Biochemist: One arginine on the target stands out: it sits on a helix, yet it has both greasy and polar binder side chains for neighbours. The target is a helix-turn-helix protein from an unclassified Candidatus Kentron, possibly just one domain of it, and the binder is a nanobody.

The target sequence: MIPHVLRLTGCPPPKKPLQPARNTHPIVRRIFLEANEMGWTRRRLAYEMNVDTRTIRRWERGEGLMPRIDQVAGILERMGLSLGVEDA

The starting nanobody, our first parent sequence: QVQLQESGGGLVQAGGSLRLSCAASGSISSIDARGWYRQAPGKLRELVAAILSQGILIYADSVKGRFTISRDNAKNTVYLQMNSLKAEDTAVYYCNALSFEDDDDEDYWGQGTQVTVSS

Computed backbone of the complex, before any changes:
């Protein structure tokens, strides 16, 4: 049985579609994990963040430059999410 | 292994408040993020709020301004203060803890606590 990821993209799902490395910043890891919860593929995430899939793979591996803060805020907004800061 | 126990759910009238608690026990040193998800019947589970180890908060837009996530690190407990409750908030609420050790993507979940908001 092909899971809902194929239903959304027409591609067979990866075994673990997005698996960020542990050296990735916690907010980047959260973005990837929420994309998994939403059934997004790497391709869908790249589209929503307006980057190519190679950029997503580099972020997933903890390589290259961090996403810019506007990219982070933008993708969270597209996921229906907002940032905050814990009070002291 | 991490064990999570939710408490504080129940029946409440619209406009009311509830406070959920999630106590963690076990091998908690590897946990980077704590949060709350909810699932209504026939719907996908959705993130409600999360707190990252560095104090970064994430809220669903549907609860922003009404719900507040907080933590007490001495008690290994995360709270969700839910104010101005609406019928659409009716769901089973699950607390969640994420570990990002190595390549092991470990998600830990509580059993869930029912929140029912009557109109």

Which residue is that arginine, and what surrounds it?

Structural biologist: It is R30 of the target, counting straight along the chain; the nanobody is numbered the same way, not by an antibody scheme. Binder I58 lies against it and binder Y37 hydrogen-bonds to it. Nearby, the target offers a strand, L81 to V85, and the acids E37 and E86. The structures and the outcomes we discuss are all computed; no experiment has tested any of them.

Biochemist: Take L to E at position 57, in CDR2. Does it undermine what the parent sequence already does well against the target?

Structural biologist: Yes, badly: predicted binding falls far. In the parent sequence, L57 pairs backbone to backbone with target G84, and its side chain covers G84, V85 and E86. For E57 the model offers no placement to trust. A likely reason is charge, since glutamate swaps a greasy contact for a negative group near the target's own E86. L57 stays.

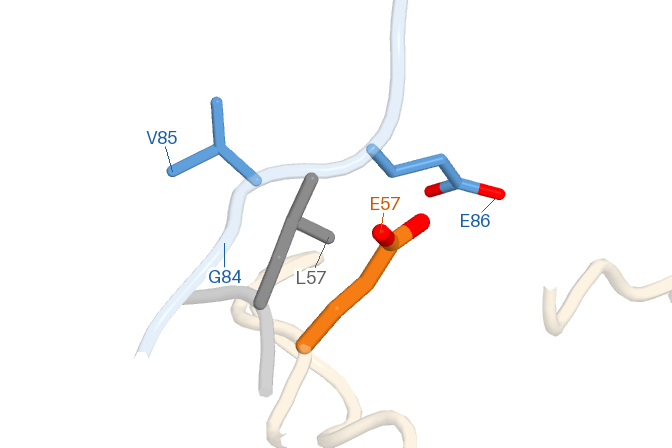
Close-up of L to E at position 57, with the old side chain in gray, the new one in orange and target residues G84, V85 and E86 in blue. Here and below, any dashes link polar atoms that lie close in one sampled model; a bond that most other predictions lack is treated as absent in the text.

Biochemist: Which direction does binding move with I to L at position 58 in CDR2 plus D to Y at position 102 in CDR3?

Structural biologist: Nowhere; it is predicted to stay flat, so the parent sequence is unchanged. I58 touches target I27, R30 and L81. L58 keeps I27 and R30 but trades L81 for L76 and L83, one greasy set for another. D102 only grazes target R22, and Y102 finds no lasting partner. Binder I51 also loses its contact with E86.

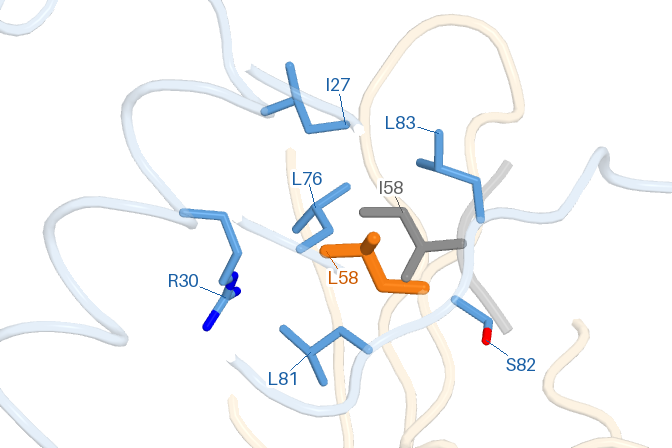
Close-up of I to L at position 58, with target residues I27, R30, L76, L81, S82 and L83.

Biochemist: Now three changes: L to D at position 52 in CDR2, and F to Y at position 100 and D to R at position 107 in CDR3. If adopted, would they be worth keeping for binding purposes?

Structural biologist: Yes, predicted binding improves, and all three enter the parent sequence. D107 sits close to target E37, negative against negative. R107 forms a salt bridge with E37 and lies along target L33. D52 keeps P26 but gives up I27. Y100 stays on R29, leaves L33, and its backbone hydrogen-bonds to R22. The charge reversal at 107 probably helps, but the three changes aren't separated. There is a cost too: I51 and G55 lose their contacts with E86.

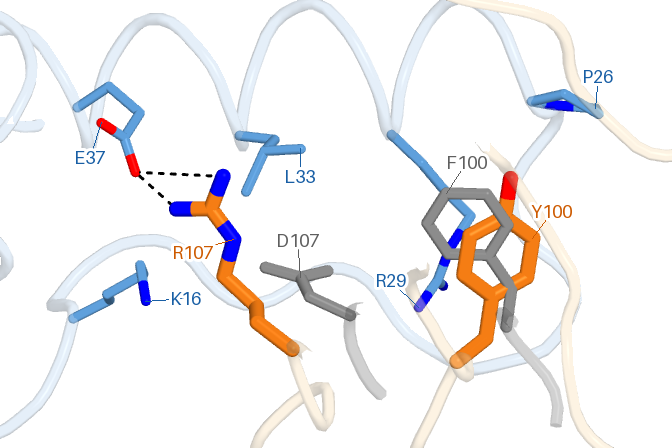
Close-up of F to Y at position 100 and D to R at position 107, with target residues K16, P26, R29, L33 and E37.

Biochemist: If L to E at position 57 were made together with E to L at position 101 and D to E at position 105, would binding to the target suffer?

Structural biologist: Yes, the model expects it to suffer heavily, and the parent sequence stands. There, E101 has a salt bridge with target R22 and a backbone hydrogen bond to Q19, while D105 bridges R29 and hydrogen-bonds to Q19. None of the three new side chains gets a reliable placement. E57 alone gives a similarly large predicted drop, so it may well dominate here; the two CDR3 changes can't be judged.

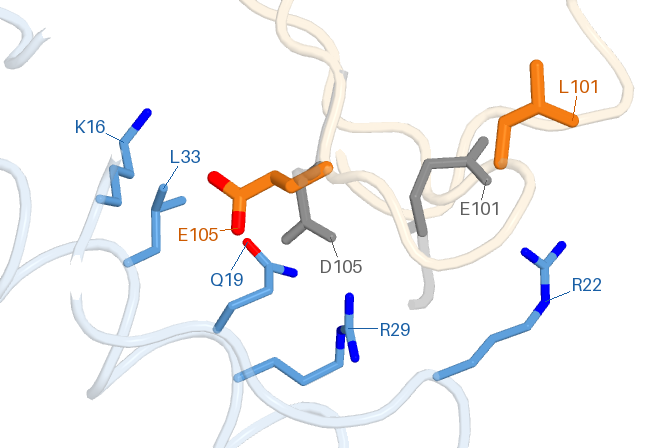
Close-up of E to L at position 101 and D to E at position 105, the variant laid onto the earlier design's pose, with target residues K16, Q19, R22, R29 and L33.

Biochemist: Does the variant with D to A at position 102 and D to G at position 105 enhance binding of the binder to the target?

Structural biologist: No, it is predicted to reduce binding, so neither change is kept. The D102 side chain hydrogen-bonds to the backbone of R22, and D105 holds R29 and Q19. A102 and G105 leave only light contacts with R22 and R29. R107 gains a salt bridge with E34 but also comes near R30, a like charge. The lost polar contacts may matter, though the pair doesn't show which change does the harm.

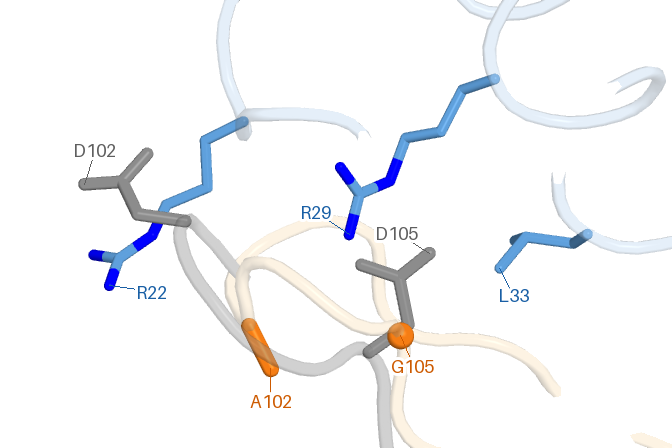
Close-up of D to A at position 102 and D to G at position 105, the old binder laid onto the new pose, with target residues R22, R29 and L33.

Biochemist: Does I to Q at position 58 undermine what the parent sequence already does well against the target?

Structural biologist: Yes, by a wide margin in the predictions, and I58 remains. It nestles among target I27, L76, L81 and L83, all greasy. Q58 has no dependable modelled position. Glutamine's polar end is probably a poor match for such surroundings.

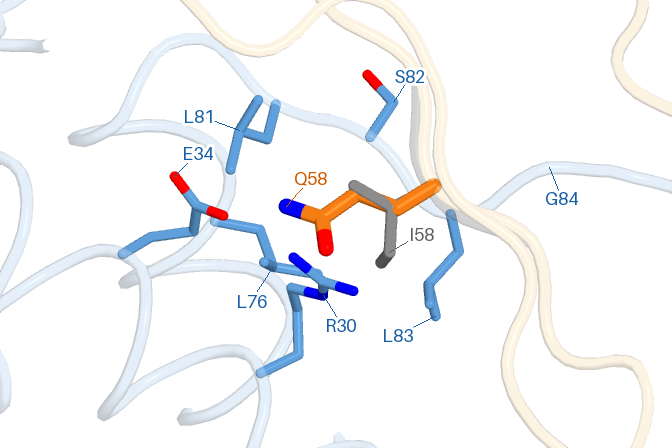
Close-up of I to Q at position 58, the variant laid onto the earlier design's pose, with target residues R30, E34, L76, L81, S82, L83 and G84.

Biochemist: Which direction does binding move with Y to E at position 100?

Structural biologist: Downward, plainly, by prediction; Y100 stays. It rests on R29 and its backbone hydrogen-bonds to R22. E100 merely skims both arginines, despite its opposite charge. The loss of the large aromatic ring is a likely reason. New salt bridges, D32 to R29 and R107 to E34, evidently don't make up for it.

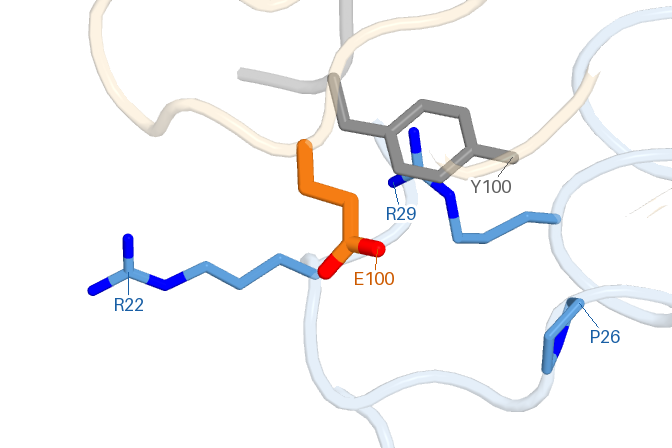
Close-up of Y to E at position 100, with target residues R22, P26 and R29.

Biochemist: Consider A to L at position 33 in CDR1, with G to H at position 55 and Y to L at position 59 in CDR2. If adopted, would they be worth keeping for binding purposes?

Structural biologist: No, predicted binding declines with them, and the parent sequence carries on. Yet contacts are gained: L33 of the binder reaches P26 and R30, where A33 had only a light touch on R30, and H55 pairs through its backbone with E86 and meets A88. L59 keeps the backbone pairing with S82 but loses Y59's contact with G84. The whole pose shifts, and these contacts don't explain the decline.

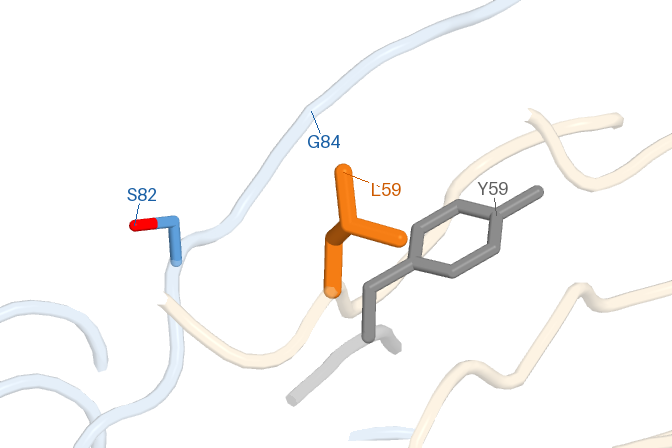
Close-up of Y to L at position 59, with target residues S82 and G84.

Biochemist: If I to L at position 58 were made with D to A at position 105, would binding to the target suffer?

Structural biologist: No, it is expected to improve, and both changes join the parent sequence. L58 keeps L76, L81 and L83 and swaps I27 for R30. A105 gives up D105's salt bridge with R29 and hydrogen bond to Q19. As the pose shifts, I51, G55 and R71 all engage E86. That regained anchor may outweigh the lost bridge, but the two changes aren't separated.

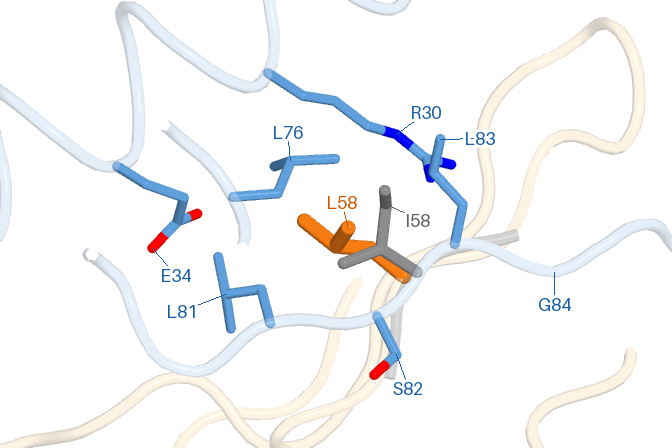
Close-up of I to L at position 58, with target residues R30, E34, L76, L81, S82, L83 and G84.

Biochemist: Does the variant with A to W at position 50, in CDR2, enhance binding of the binder to the target?

Structural biologist: No, it is predicted to reduce binding, so A50 stays. A50 makes only slight contact with R30; W50 covers it, and Y37 gains a hydrogen bond to R30. On contacts alone that looks favorable. Tryptophan's bulk may strain the fit, but the contacts don't show it.

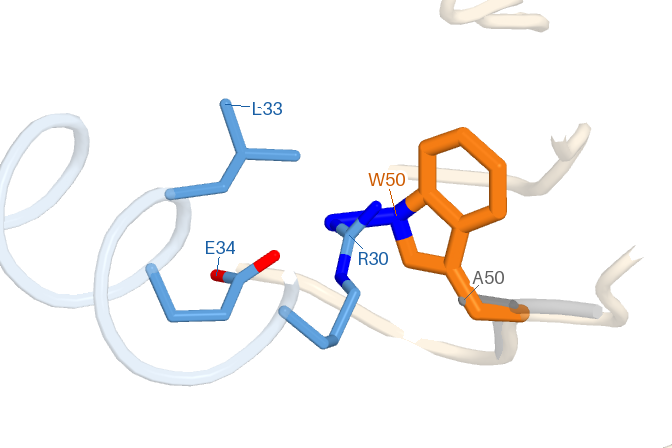
Close-up of A to W at position 50, with target residues R30, L33 and E34.

Biochemist: Does I to L at position 56 plus L to A at position 57 undermine what the parent sequence already does well against the target?

Structural biologist: Yes, severely, according to the model, and neither is kept. A57 still pairs with G84 through its backbone but no longer reaches V85 or E86. L56 gains I27 and a firmer hold on L83. Alanine is probably too small to replace leucine's coverage, though the changes come as a pair.

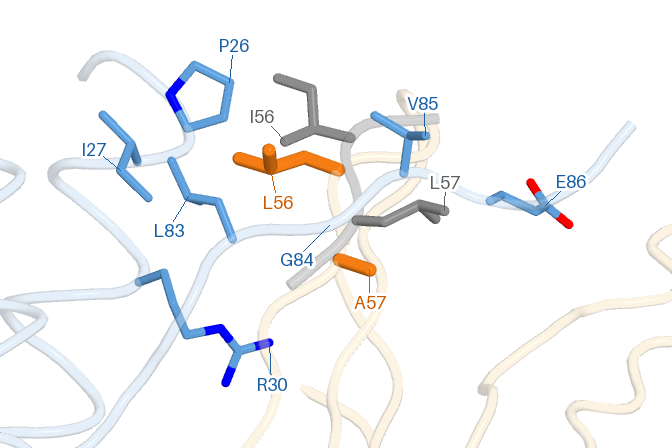
Close-up of I to L at position 56 and L to A at position 57, with target residues P26, I27, R30, L83, G84, V85 and E86.

Biochemist: Which direction does binding move with Y to L at position 59 alone?

Structural biologist: Nowhere; the prediction is level, and the parent sequence keeps Y59. Both residues pair with S82 through the backbone, a contact that doesn't rely on the side chain. That probably explains the tolerance.

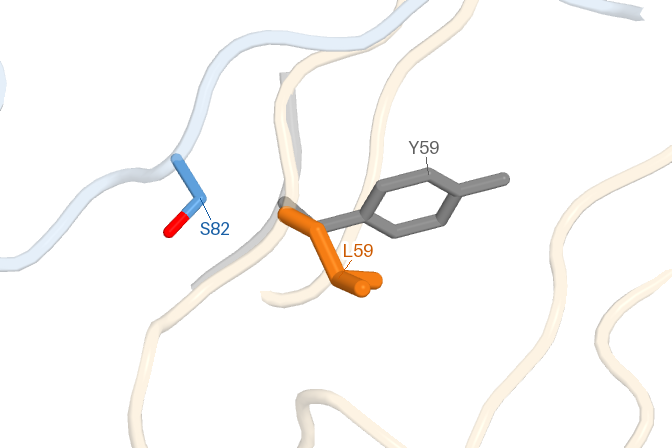
Close-up of Y to L at position 59, with target residue S82.

Biochemist: Then L to F at position 57, L to A at position 98 and Y to S at position 100. If adopted, would they be worth keeping for binding purposes?

Structural biologist: No, predicted binding declines, and all three are dropped. F57 keeps the G84 pairing but loses V85. L98 rests on target L33, while A98 just grazes R29. Y100 spans P20, A21, R22 and R29, with a side-chain hydrogen bond to the backbone of P20; S100 retains only a faint contact with R29. The smaller residues in CDR3 likely leave surface uncovered, but the blame can't be divided.

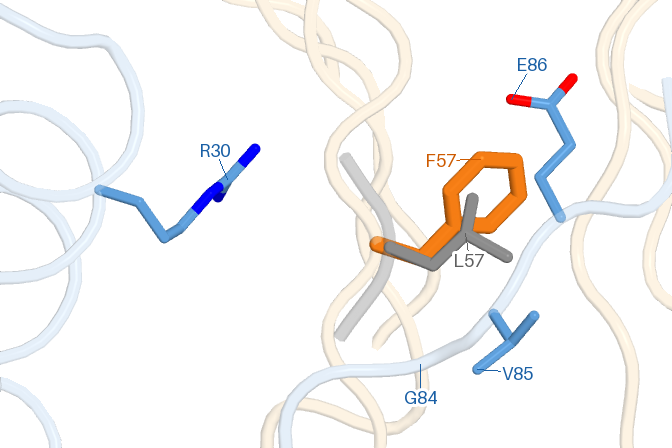
Close-up of L to F at position 57, with target residues R30, G84, V85 and E86.

Biochemist: If L to I at position 98, E to Y at position 101 and D to G at position 102 were made, would binding to the target suffer?

Structural biologist: No, it is predicted to hold steady, so the parent sequence doesn't change. I98 keeps target L33 and adds R30, as one greasy residue replaces another. Y101 has no lasting contact, and G102 lightly meets R22 and R29. Meanwhile, L58 lets go of R30.

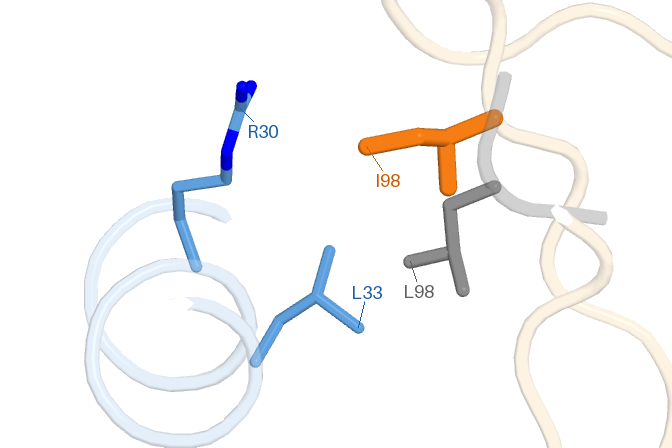
Close-up of L to I at position 98, with target residues R30 and L33.

Biochemist: Does the variant with only D to G at position 102 enhance binding of the binder to the target?

Structural biologist: Yes, it is predicted to enhance binding, and G102 enters the parent sequence. D102 only grazes R22 there, whereas G102 hydrogen-bonds to R22 through its backbone. A105 now meets target L33, and the R107 side chain hydrogen-bonds to that residue's backbone. Glycine's lack of a side chain may allow the closer approach.

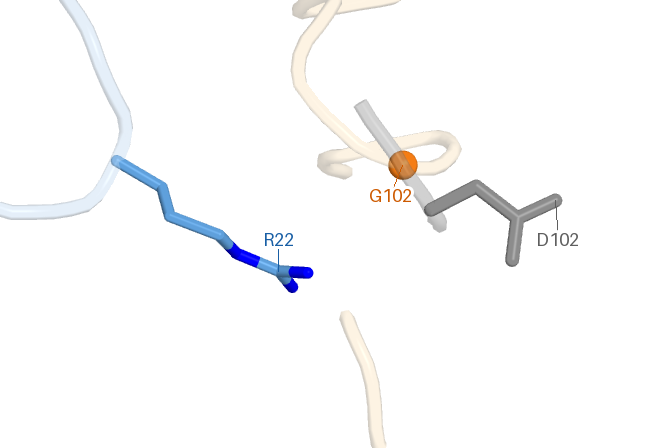
Close-up of D to G at position 102, with target residue R22.

Biochemist: Does Y to P at position 59, with D to L at position 103 and D to S at position 104, undermine what the parent sequence already does well against the target?

Structural biologist: Yes, the computed loss is large, and the parent sequence stands. P59 keeps the backbone pairing with S82. L103 and S104 find no lasting partners, but D103 and D104 made only slight contact with R22 and Q19. Proline's rigidity could be disruptive, yet the contacts don't account for so big a drop.

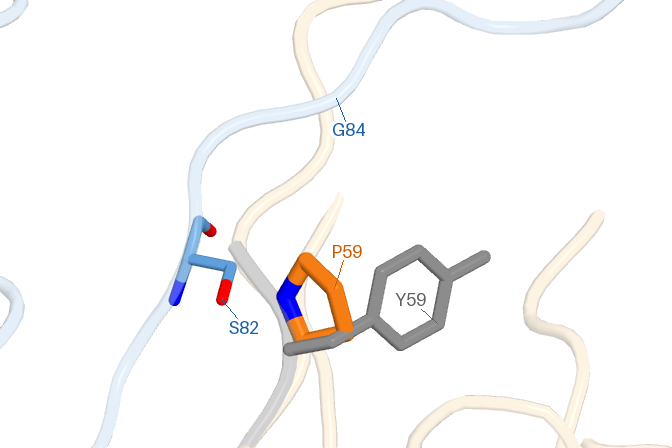
Close-up of Y to P at position 59, with target residues S82 and G84.

Biochemist: So which sequence is the overall best?

Structural biologist: The parent sequence with G102, predicted to bind far better than the start. It carries D52, L58, Y100, G102, A105 and R107.

The best design: QVQLQESGGGLVQAGGSLRLSCAASGSISSIDARGWYRQAPGKLRELVAAIDSQGILLYADSVKGRFTISRDNAKNTVYLQMNSLKAEDTAVYYCNALSYEGDDAERYWGQGTQVTVSS

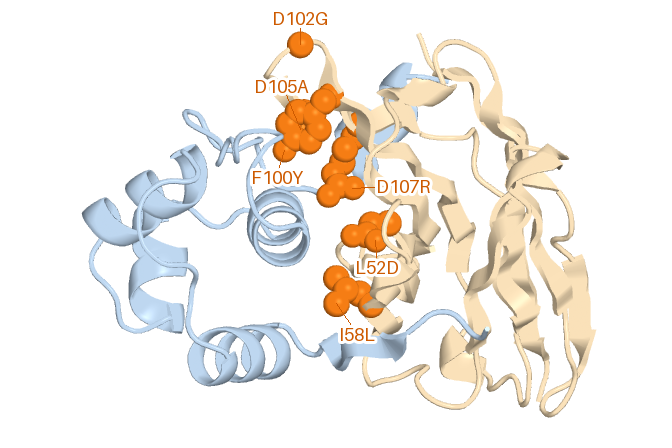
The whole final complex, with the target in pale blue, the binder in pale orange and the side chains that differ from the start as orange spheres.

Biochemist: What does this target want from a binder?

Structural biologist: The predictions favor a greasy CDR2 edge along the target's strand. Leucine suits position 57: glutamate fails there even alone, and alanine and phenylalanine appear only in variants that decline. Position 58 wants leucine or isoleucine, not glutamine. Position 59 works mainly through its backbone, so tyrosine or leucine will do; proline is doubtful. Position 50 is better left small.

In CDR3, position 100 favors tyrosine over glutamate, and probably over serine, beside R22 and R29. Position 98 accepts leucine or isoleucine against target L33. Glycine helps at 102, though its benefit seems to depend on its neighbours. Alanine at 105 is acceptable alongside L58, even without the acid's salt bridge.

Charge should oppose charge: R107 and R45 face E37, R71 faces E86, and D52 and D32 face R30. The thing to avoid is a polar or charged side chain pushed against the greasy strand, and a new contact shouldn't be taken as proof of a gain.